# Nanobody edits against a Spirochaetaceae WGR domain-containing protein

Target, a WGR domain-containing protein from Spirochaetaceae: MMISLYARNKNGAARYVTITDRQGNLFGYKTLTVTTGSDFLATRERNFTYATEAEMQRALRGMIDRRLRKGYSVLYSFFAPGQYGELPERVAARQS

Starting nanobody, numbered sequentially along the chain: QVQLQESGGGLVQAGGSLRLSCAASGRTDSLVGMGWFRQAPGKEREFVATIFRLFGFTYYTDSVKGRFTISRDNAKNTVYLQMNSLKPDDTAVYYCAALRGGYINVYNADDYDYWGQGTQVTVSS

The two are predicted to dock like this:
């Protein structure tokens, strides 16, 4: 999966966030990678590791929901078929 | 409004390498990603690789992982597919494709908004 979000502040600066569950990054654990930056260049990358897929999916939903409440918009999203339950439909309803 | 032009196709022996290029022109600032599909005779168009503009994230179909590398030159609005360790099964017409954004299945050709005319790659045994 991948989701990219952005927000603009009053000074016109854009902040970009991409969240991924990239395969093969960590041995035996469920991992979300949060990449942030501006001007299409990454300035920070954080990895979050979870013992179970259910914990990871709950954390992912929280990460997305918090940003949407802060006024972030979805730039684009991609989910593999059957992944993450109803999250793909929820995110698609919020895209524009 | 976006035009895609592929180059770099040709004939190569098994085990050899080719590099494909795709130049985008027009209103390219709306594109969120560019990638490659391929179509062998009698088969449906199949996903190969895509690179996203934001942070340079890449996706590959499993059969090309470790052999093919997608890259992007933002200054030239050009995407490259480096194809190493080529096999006869890689023989196909390779199409460049581009994404405008929204809800995307990166593996699904129907979600790509713009297409090139294709370039033939032939791998002889």
């Amino acid at each position: 999966m991948m989701i990219s979000l952005y927000a603009r502040n009053k000074n016109g600066a854009a902040r970009y966030v991409t969240i991924t569950d990239r395969q093969g990054n960590l041995f035996g654990y469920k991992t979300l990678t949060v990449t942030t930056g501006s001007d299409f260049l990454a300035t920070r990358e954080r990895n979050f590791t979870y013992a179970t897929e259910a914990e990871m999916q709950r954390a992912l939903r929280g990460m997305i929901d918090r940003r949407l409440r802060k006024g972030y918009s979805v730039l684009y999203s991609f989910f593999a078929p059957g992944q993450y339950g109803e999250l793909p439909e929820r995110v698609a309803a919020r895209q524009s | 409004q976006v035009q895609l032009q592929e180059s770099g196709g040709g004939l190569v022996q098994a085990g050899g390498s080719l590099r494909l290029s795709c130049a985008a022109s027009g209103r390219t600032d709306s594109l969120v990603g560019m990638g490659w599909f391929r179509q062998a005779p009698g088969k449906e168009r199949e996903f190969v690789a895509t690179i996203f503009r934001l942070f340079g994230f890449t996706y590959y179909t499993d059969s090309v992982k470790g052999r093919f590398t997608i890259s992007r030159d933002n200054a030239k609005n050009t995407v490259y597919l480096q194809m190493n360790s080529l096999k006869p099964d890689d023989t196909a017409v390779y199409y460049c494709a581009a994404l405008r954004g929204g809800y995307i299945n990166v593996y699904n050709a129907d979600d790509y908004d713009y297409w090139g005319q294709g370039t033939q790659v032939t791998v002889s045994s």

All structures here, and every reported effect on binding, are computational estimates rather than measurements.

## p.Arg53His + p.Leu54Val + p.Phe55Tyr + p.Asn105Met

Does this variant enhance binding over the starting design?

No, predicted binding falls sharply, and no reliable pose emerges. In the starting CDR2, Arg53 touches target Phe40, Leu54 touches target Tyr16 and Phe40, and Phe55 nestles among target Tyr16 to Thr18, Thr35 to Gly37 and Phe40 to Ala42. These edits may disturb that close fit. Asn105, in CDR3, only grazes the target.

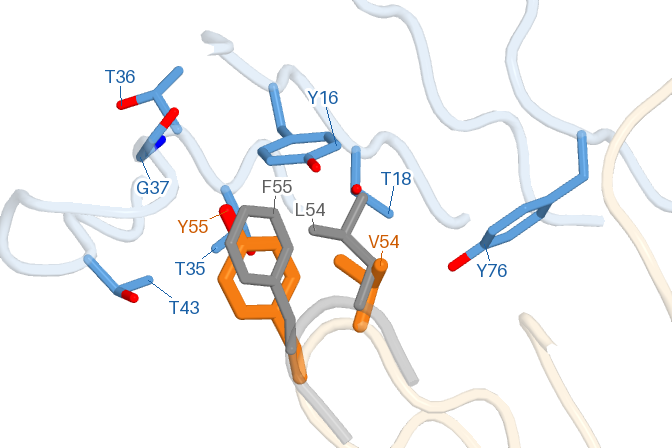
Binder edits p.Phe55Tyr + p.Leu54Val near target Tyr16, Thr18 and Thr35, with old side chains gray, new ones orange and target residues blue. In every panel, a dashed line is a polar contact in that particular model; the text goes by what most predictions agree on, which may be fewer bonds.

## p.Tyr103Arg + p.Asn105Asp

What verdict does this CDR3 pair earn?

Favourable: predicted binding goes up, making this the best design so far. Arg103 trades tyrosine's packing on target Phe79 and Pro88 for a salt bridge with target Glu89, the likely source of the gain. Asp105 only brushes target Phe78.

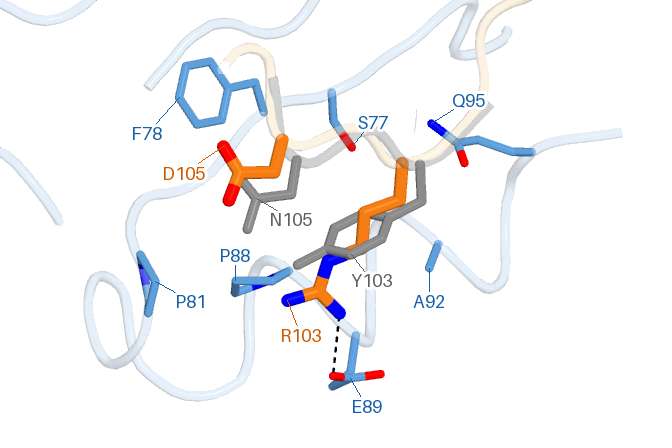
p.Tyr103Arg + p.Asn105Asp near target Phe78, Pro88 and Glu89.

## p.Arg53Leu + p.Phe57Tyr + p.Leu99Met + p.Val106Pro

Before these edits go on an order sheet, do they hurt binding?

Yes, predicted binding suffers. Tyr57 adds a hydrogen bond to target Thr35, but Leu53 loses target Phe40, and the unedited Phe55 slips off target Phe40 to Ala42, which may outweigh it. Position 99 makes no lasting contact either way, and Pro106 keeps valine's contact with target Phe78.

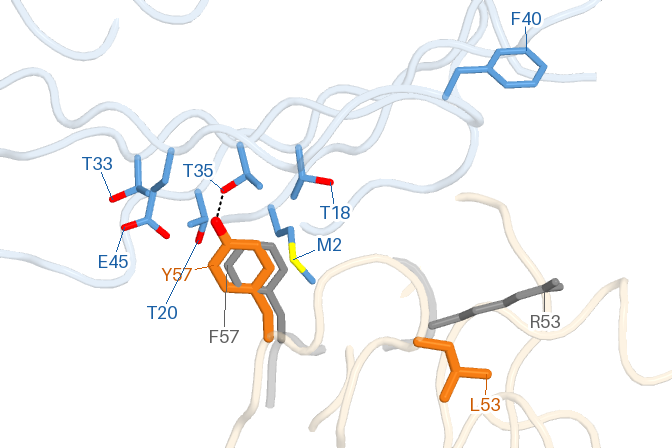
p.Phe57Tyr + p.Arg53Leu near target Thr18, Thr35 and Phe40.

## p.Arg53Phe + p.Phe57Val

How do these edits affect the bound state?

It is destabilised in the model. The smaller Val57 keeps target Met2 and Thr20 but misses Thr18. Phe53 loses target Phe40, and Phe55 slips as before, suggesting that Arg53 helps seat CDR2.

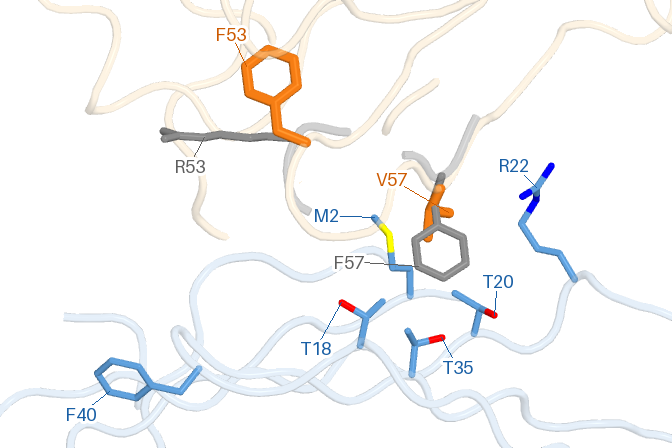
p.Phe57Val + p.Arg53Phe near target Met2, Thr18, Thr20 and Phe40.

## p.Phe55Ser + p.Ile104Asn

Would this variant be preferred over the best design so far?

No, it is predicted to bind far worse, with no dependable pose. Small polar groups replace Phe55's broadly packed ring and the isoleucine lying against target Tyr76, probably removing hydrophobic contact from both loops.

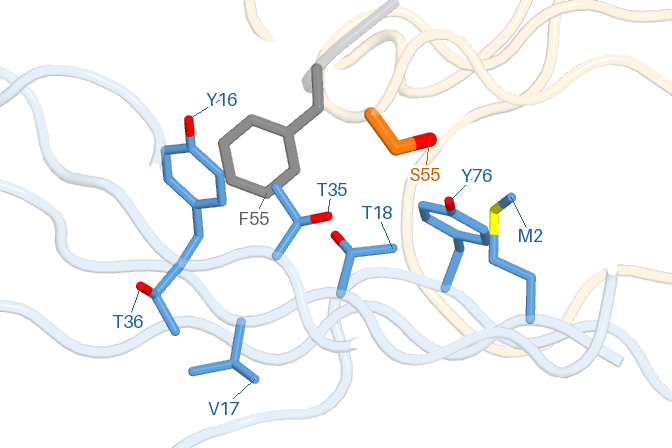
p.Phe55Ser near target Tyr16, Thr18 and Thr35.

## p.Gly101Pro + p.Val106Pro + p.Asp110Ala

Better binder, worse binder, or equivalent?

A better binder by prediction, and now the best design so far. Pro101 rests on target Leu75, which glycine hardly reached. Pro106 stays on target Phe78, now joined by Asp105, while position 110 remains off the interface. The prolines may also stiffen CDR3 in its bound shape, though no edit's share is isolated.

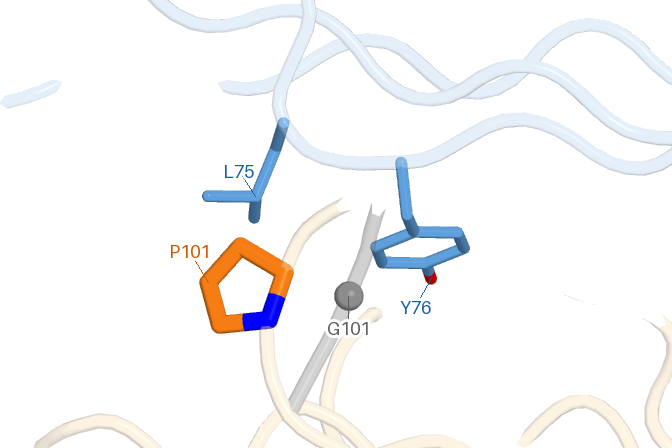
p.Gly101Pro near target Leu75 and Tyr76.

## p.Arg53Asp + p.Gly102Leu + p.Tyr107Phe

Do these edits strengthen binding?

No, predicted binding drops steeply, and the pose is uncertain. Gly102 forms backbone hydrogen bonds with target Leu75 and Ser77, a close approach that a side chain might obstruct. The variant also reverses the charge at 53 and removes a hydroxyl from the ring against target Phe78.

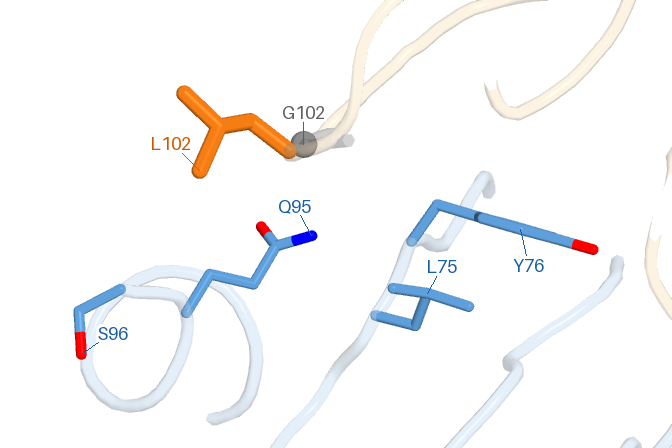
p.Gly102Leu near target Leu75, Tyr76 and Gln95.

## p.Phe52Arg + p.Leu54Tyr + p.Phe57Val

What is the verdict on this CDR2 trio?

Strongly unfavourable in the prediction, which yields no trustworthy pose. Phe52 spans target Met2 and Tyr76, where a charge may be costly to bury. Tyr54 also adds bulk beside target Tyr16, and Val57 removes a ring from target Met2, Thr18 and Thr20.

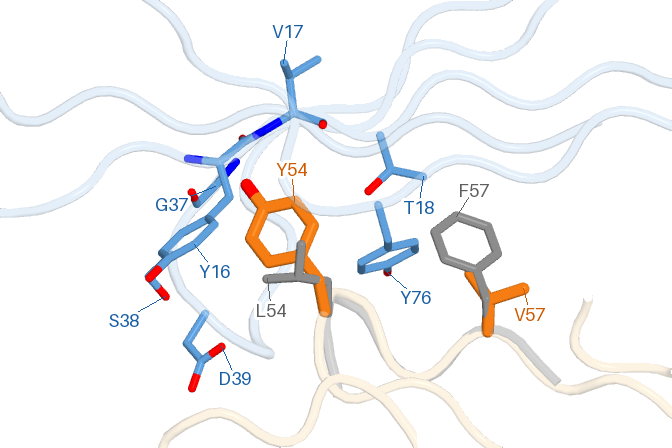
p.Leu54Tyr + p.Phe57Val laid onto the earlier design's pose, near target Tyr16, Thr18 and Gly37.

## p.Phe57Tyr + p.Arg103Tyr

Would ordering this pair cost any binding?

Yes, a great deal, according to the model. Tyr57 again keeps its packing and bonds to target Thr35. Tyr103 touches target Phe78 and hydrogen-bonds to the backbone of target Phe79, but the salt bridge to target Glu89 is gone, probably the larger effect.

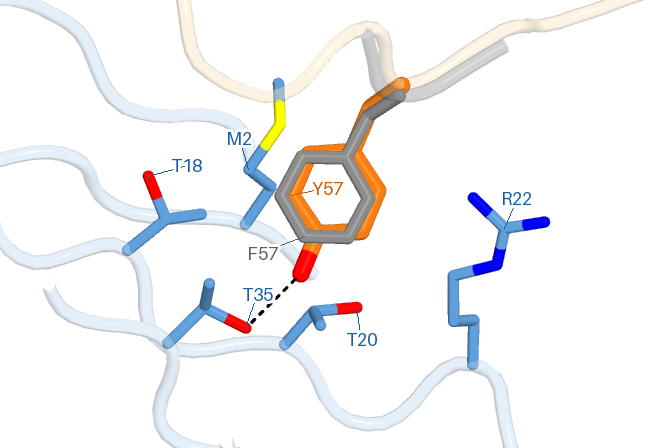
p.Phe57Tyr near target Met2, Thr18, Thr20 and Thr35.

## p.Pro101Gly + p.Arg103Tyr

What do these two reversions do to the bound state?

They greatly destabilise it in the prediction. The salt bridge disappears again, and Gly101 only skims target Leu75. The loosening spreads: binder Val32, Phe57 and Tyr59 lose target Leu75, Met2 and Phe78, respectively.

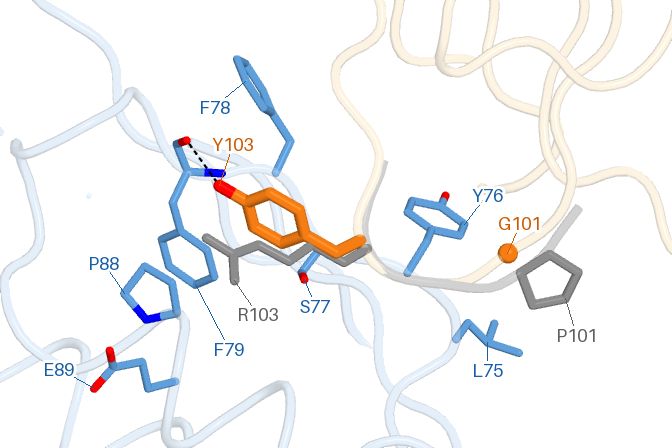
p.Arg103Tyr + p.Pro101Gly near target Leu75, Phe78, Phe79 and Glu89.

## p.Leu54Ala + p.Phe55Met + p.Phe57Leu + p.Ile104Leu

Is this variant preferable to the best design so far?

No, its predicted binding is much weaker, without a settled pose. All four side chains remain nonpolar, but two rings vanish, and the groups facing target Tyr16 and Tyr76 shrink or branch differently. Shape seems to matter as well as hydrophobicity.

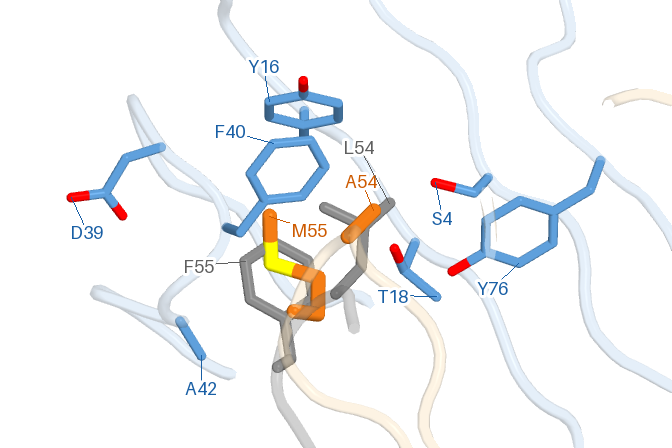
p.Phe55Met + p.Leu54Ala near target Tyr16, Thr18 and Phe40.

## p.Tyr59Gln + p.Gly102Met + p.Pro106Val

Is this a better, worse or equivalent binder?

A far worse one by prediction, with no convincing pose. Gln59 removes the ring linking target Met2 and Phe78, and Met102 may crowd the backbone pairing. Val106 was tolerated earlier, so is less suspect.

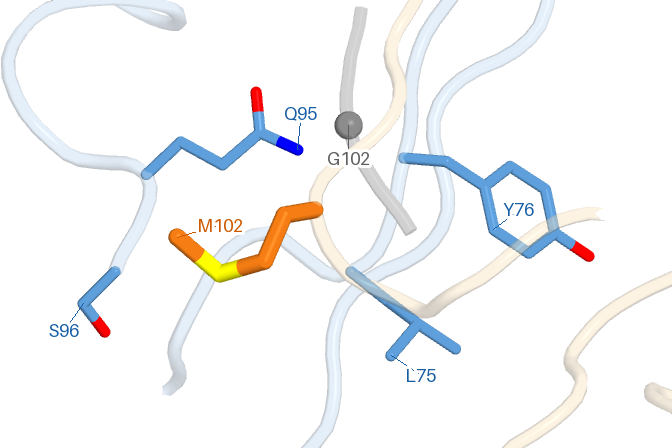
p.Gly102Met near target Leu75, Tyr76 and Gln95.

## p.Leu54Glu + p.Arg103Leu + p.Ile104Lys

Does this combination enhance binding?

No, it greatly reduces predicted binding. Leu103 touches target Ser77 but cannot form the salt bridge. Lys104 keeps the backbone bond to target Ser77 yet loses isoleucine's packing on target Tyr76. Glu54 still meets target Tyr16, while Phe55 leaves target Leu41 and Ala42.

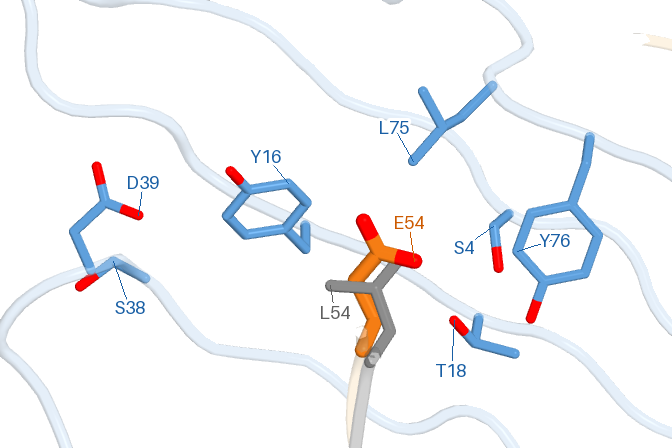
p.Leu54Glu near target Tyr16, Ser38 and Asp39.

## p.Gly33Ala + p.Tyr59Phe + p.Asp111Ser + p.Asp113Ala

What verdict do these edits get?

Favourable: computed binding rises, and this becomes the best design so far. Phe59 keeps target Met2 and Phe78 and adds target Arg22, to which binder Tyr107 now hydrogen-bonds; Phe55 loses target Val17. The other three positions make no stable target contact, so the contacts cannot explain any part they play.

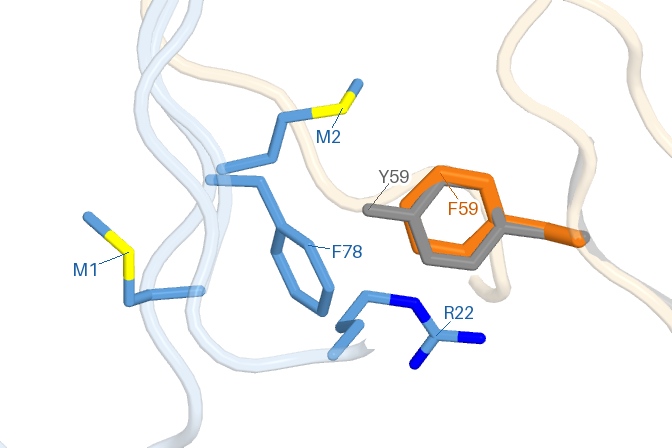
p.Tyr59Phe near target Met2, Arg22 and Phe78.

## p.Arg53Gly + p.Leu54Ile

Before this pair is ordered, does it harm binding?

Yes, predicted binding suffers badly, and no clear pose is found. Both original side chains touch target Phe40, and Leu54 also meets target Tyr16. Glycine's flexibility and isoleucine's branch near the backbone may unsettle the loop carrying Phe55.

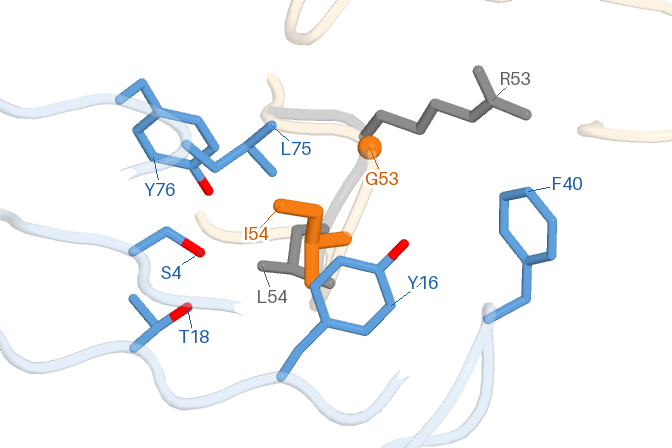
p.Leu54Ile + p.Arg53Gly near target Tyr16, Thr18 and Phe40.

## p.Phe55His + p.Pro101Met + p.Ile104Gln + p.Pro106Ile

How does the bound state respond to these edits?

It is severely destabilised in the model, leaving the pose in doubt. His55 and Gln104 bring polarity to two hydrophobic contacts, while losing the prolines against target Leu75 and Phe78 may loosen CDR3.

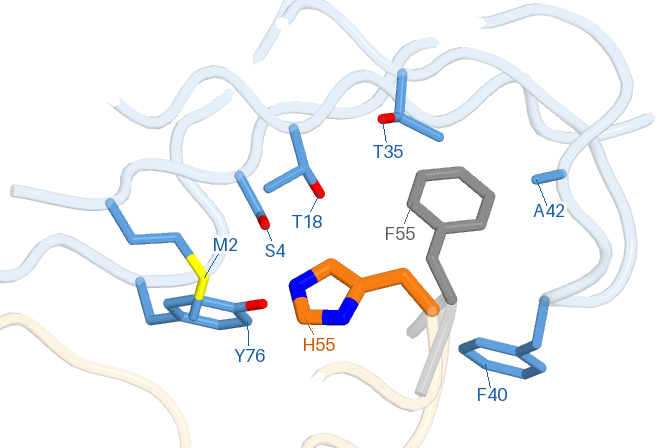
p.Phe55His laid onto the earlier design's pose, near target Thr18, Thr35 and Phe40.

## p.Thr58Trp + p.Phe59Val + p.Gly102Thr + p.Arg103Asn

Would this variant engage the target better than the best design so far?

No, it is predicted to do far worse, and lacks a credible pose. Trp58 adds bulk near target Arg22, Val59 removes a contacting ring, Thr102 may hinder backbone pairing, and Asn103 has no charge for target Glu89. Any of these could contribute.

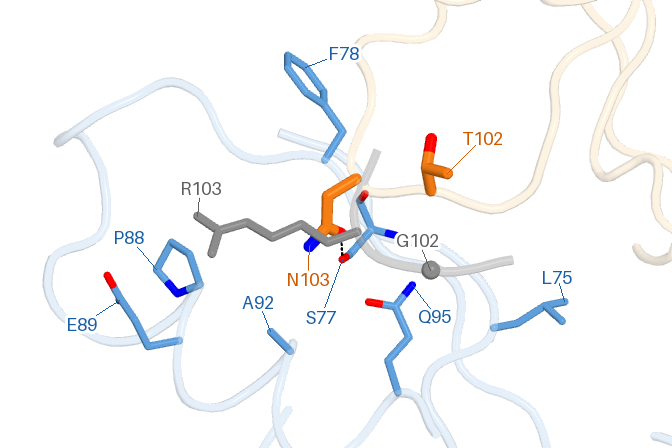
p.Arg103Asn + p.Gly102Thr near target Leu75, Ser77 and Glu89.

## What does this target want from a binder?

The best design overall carries p.Gly33Ala + p.Tyr59Phe + p.Gly101Pro + p.Tyr103Arg + p.Asn105Asp + p.Val106Pro + p.Asp110Ala + p.Asp111Ser + p.Asp113Ala. It is predicted to bind far better than the start, with a confidently modelled interface.

Its sequence is: QVQLQESGGGLVQAGGSLRLSCAASGRTDSLVAMGWFRQAPGKEREFVATIFRLFGFTFYTDSVKGRFTISRDNAKNTVYLQMNSLKPDDTAVYYCAALRPGRIDPYNAASYAYWGQGTQVTVSS

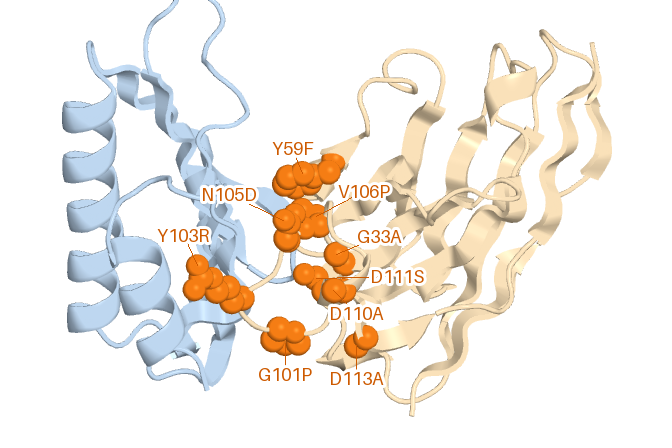
The final complex, with the target pale blue, the binder pale orange and side chains that differ from the start as orange spheres.

In CDR2, the predictions favour phenylalanines at 52, 55, 57 and 59 covering the target's strands, with Phe55 making the broadest contact and Arg53 and Leu54 against target Phe40.

In CDR3, they favour proline at 101 on target Leu75, glycine at 102 for backbone pairing, arginine at 103 for target Glu89, and isoleucine at 104 on target Tyr76. Asp105, Pro106 and Tyr107 gather around target Phe78.

They argue against shrinking the CDR2 rings or making them polar, replacing Arg53, adding a side chain at 102, putting polar groups at 104, or giving up the charge at 103. Since every trial combines edits, these single-position preferences remain inferences.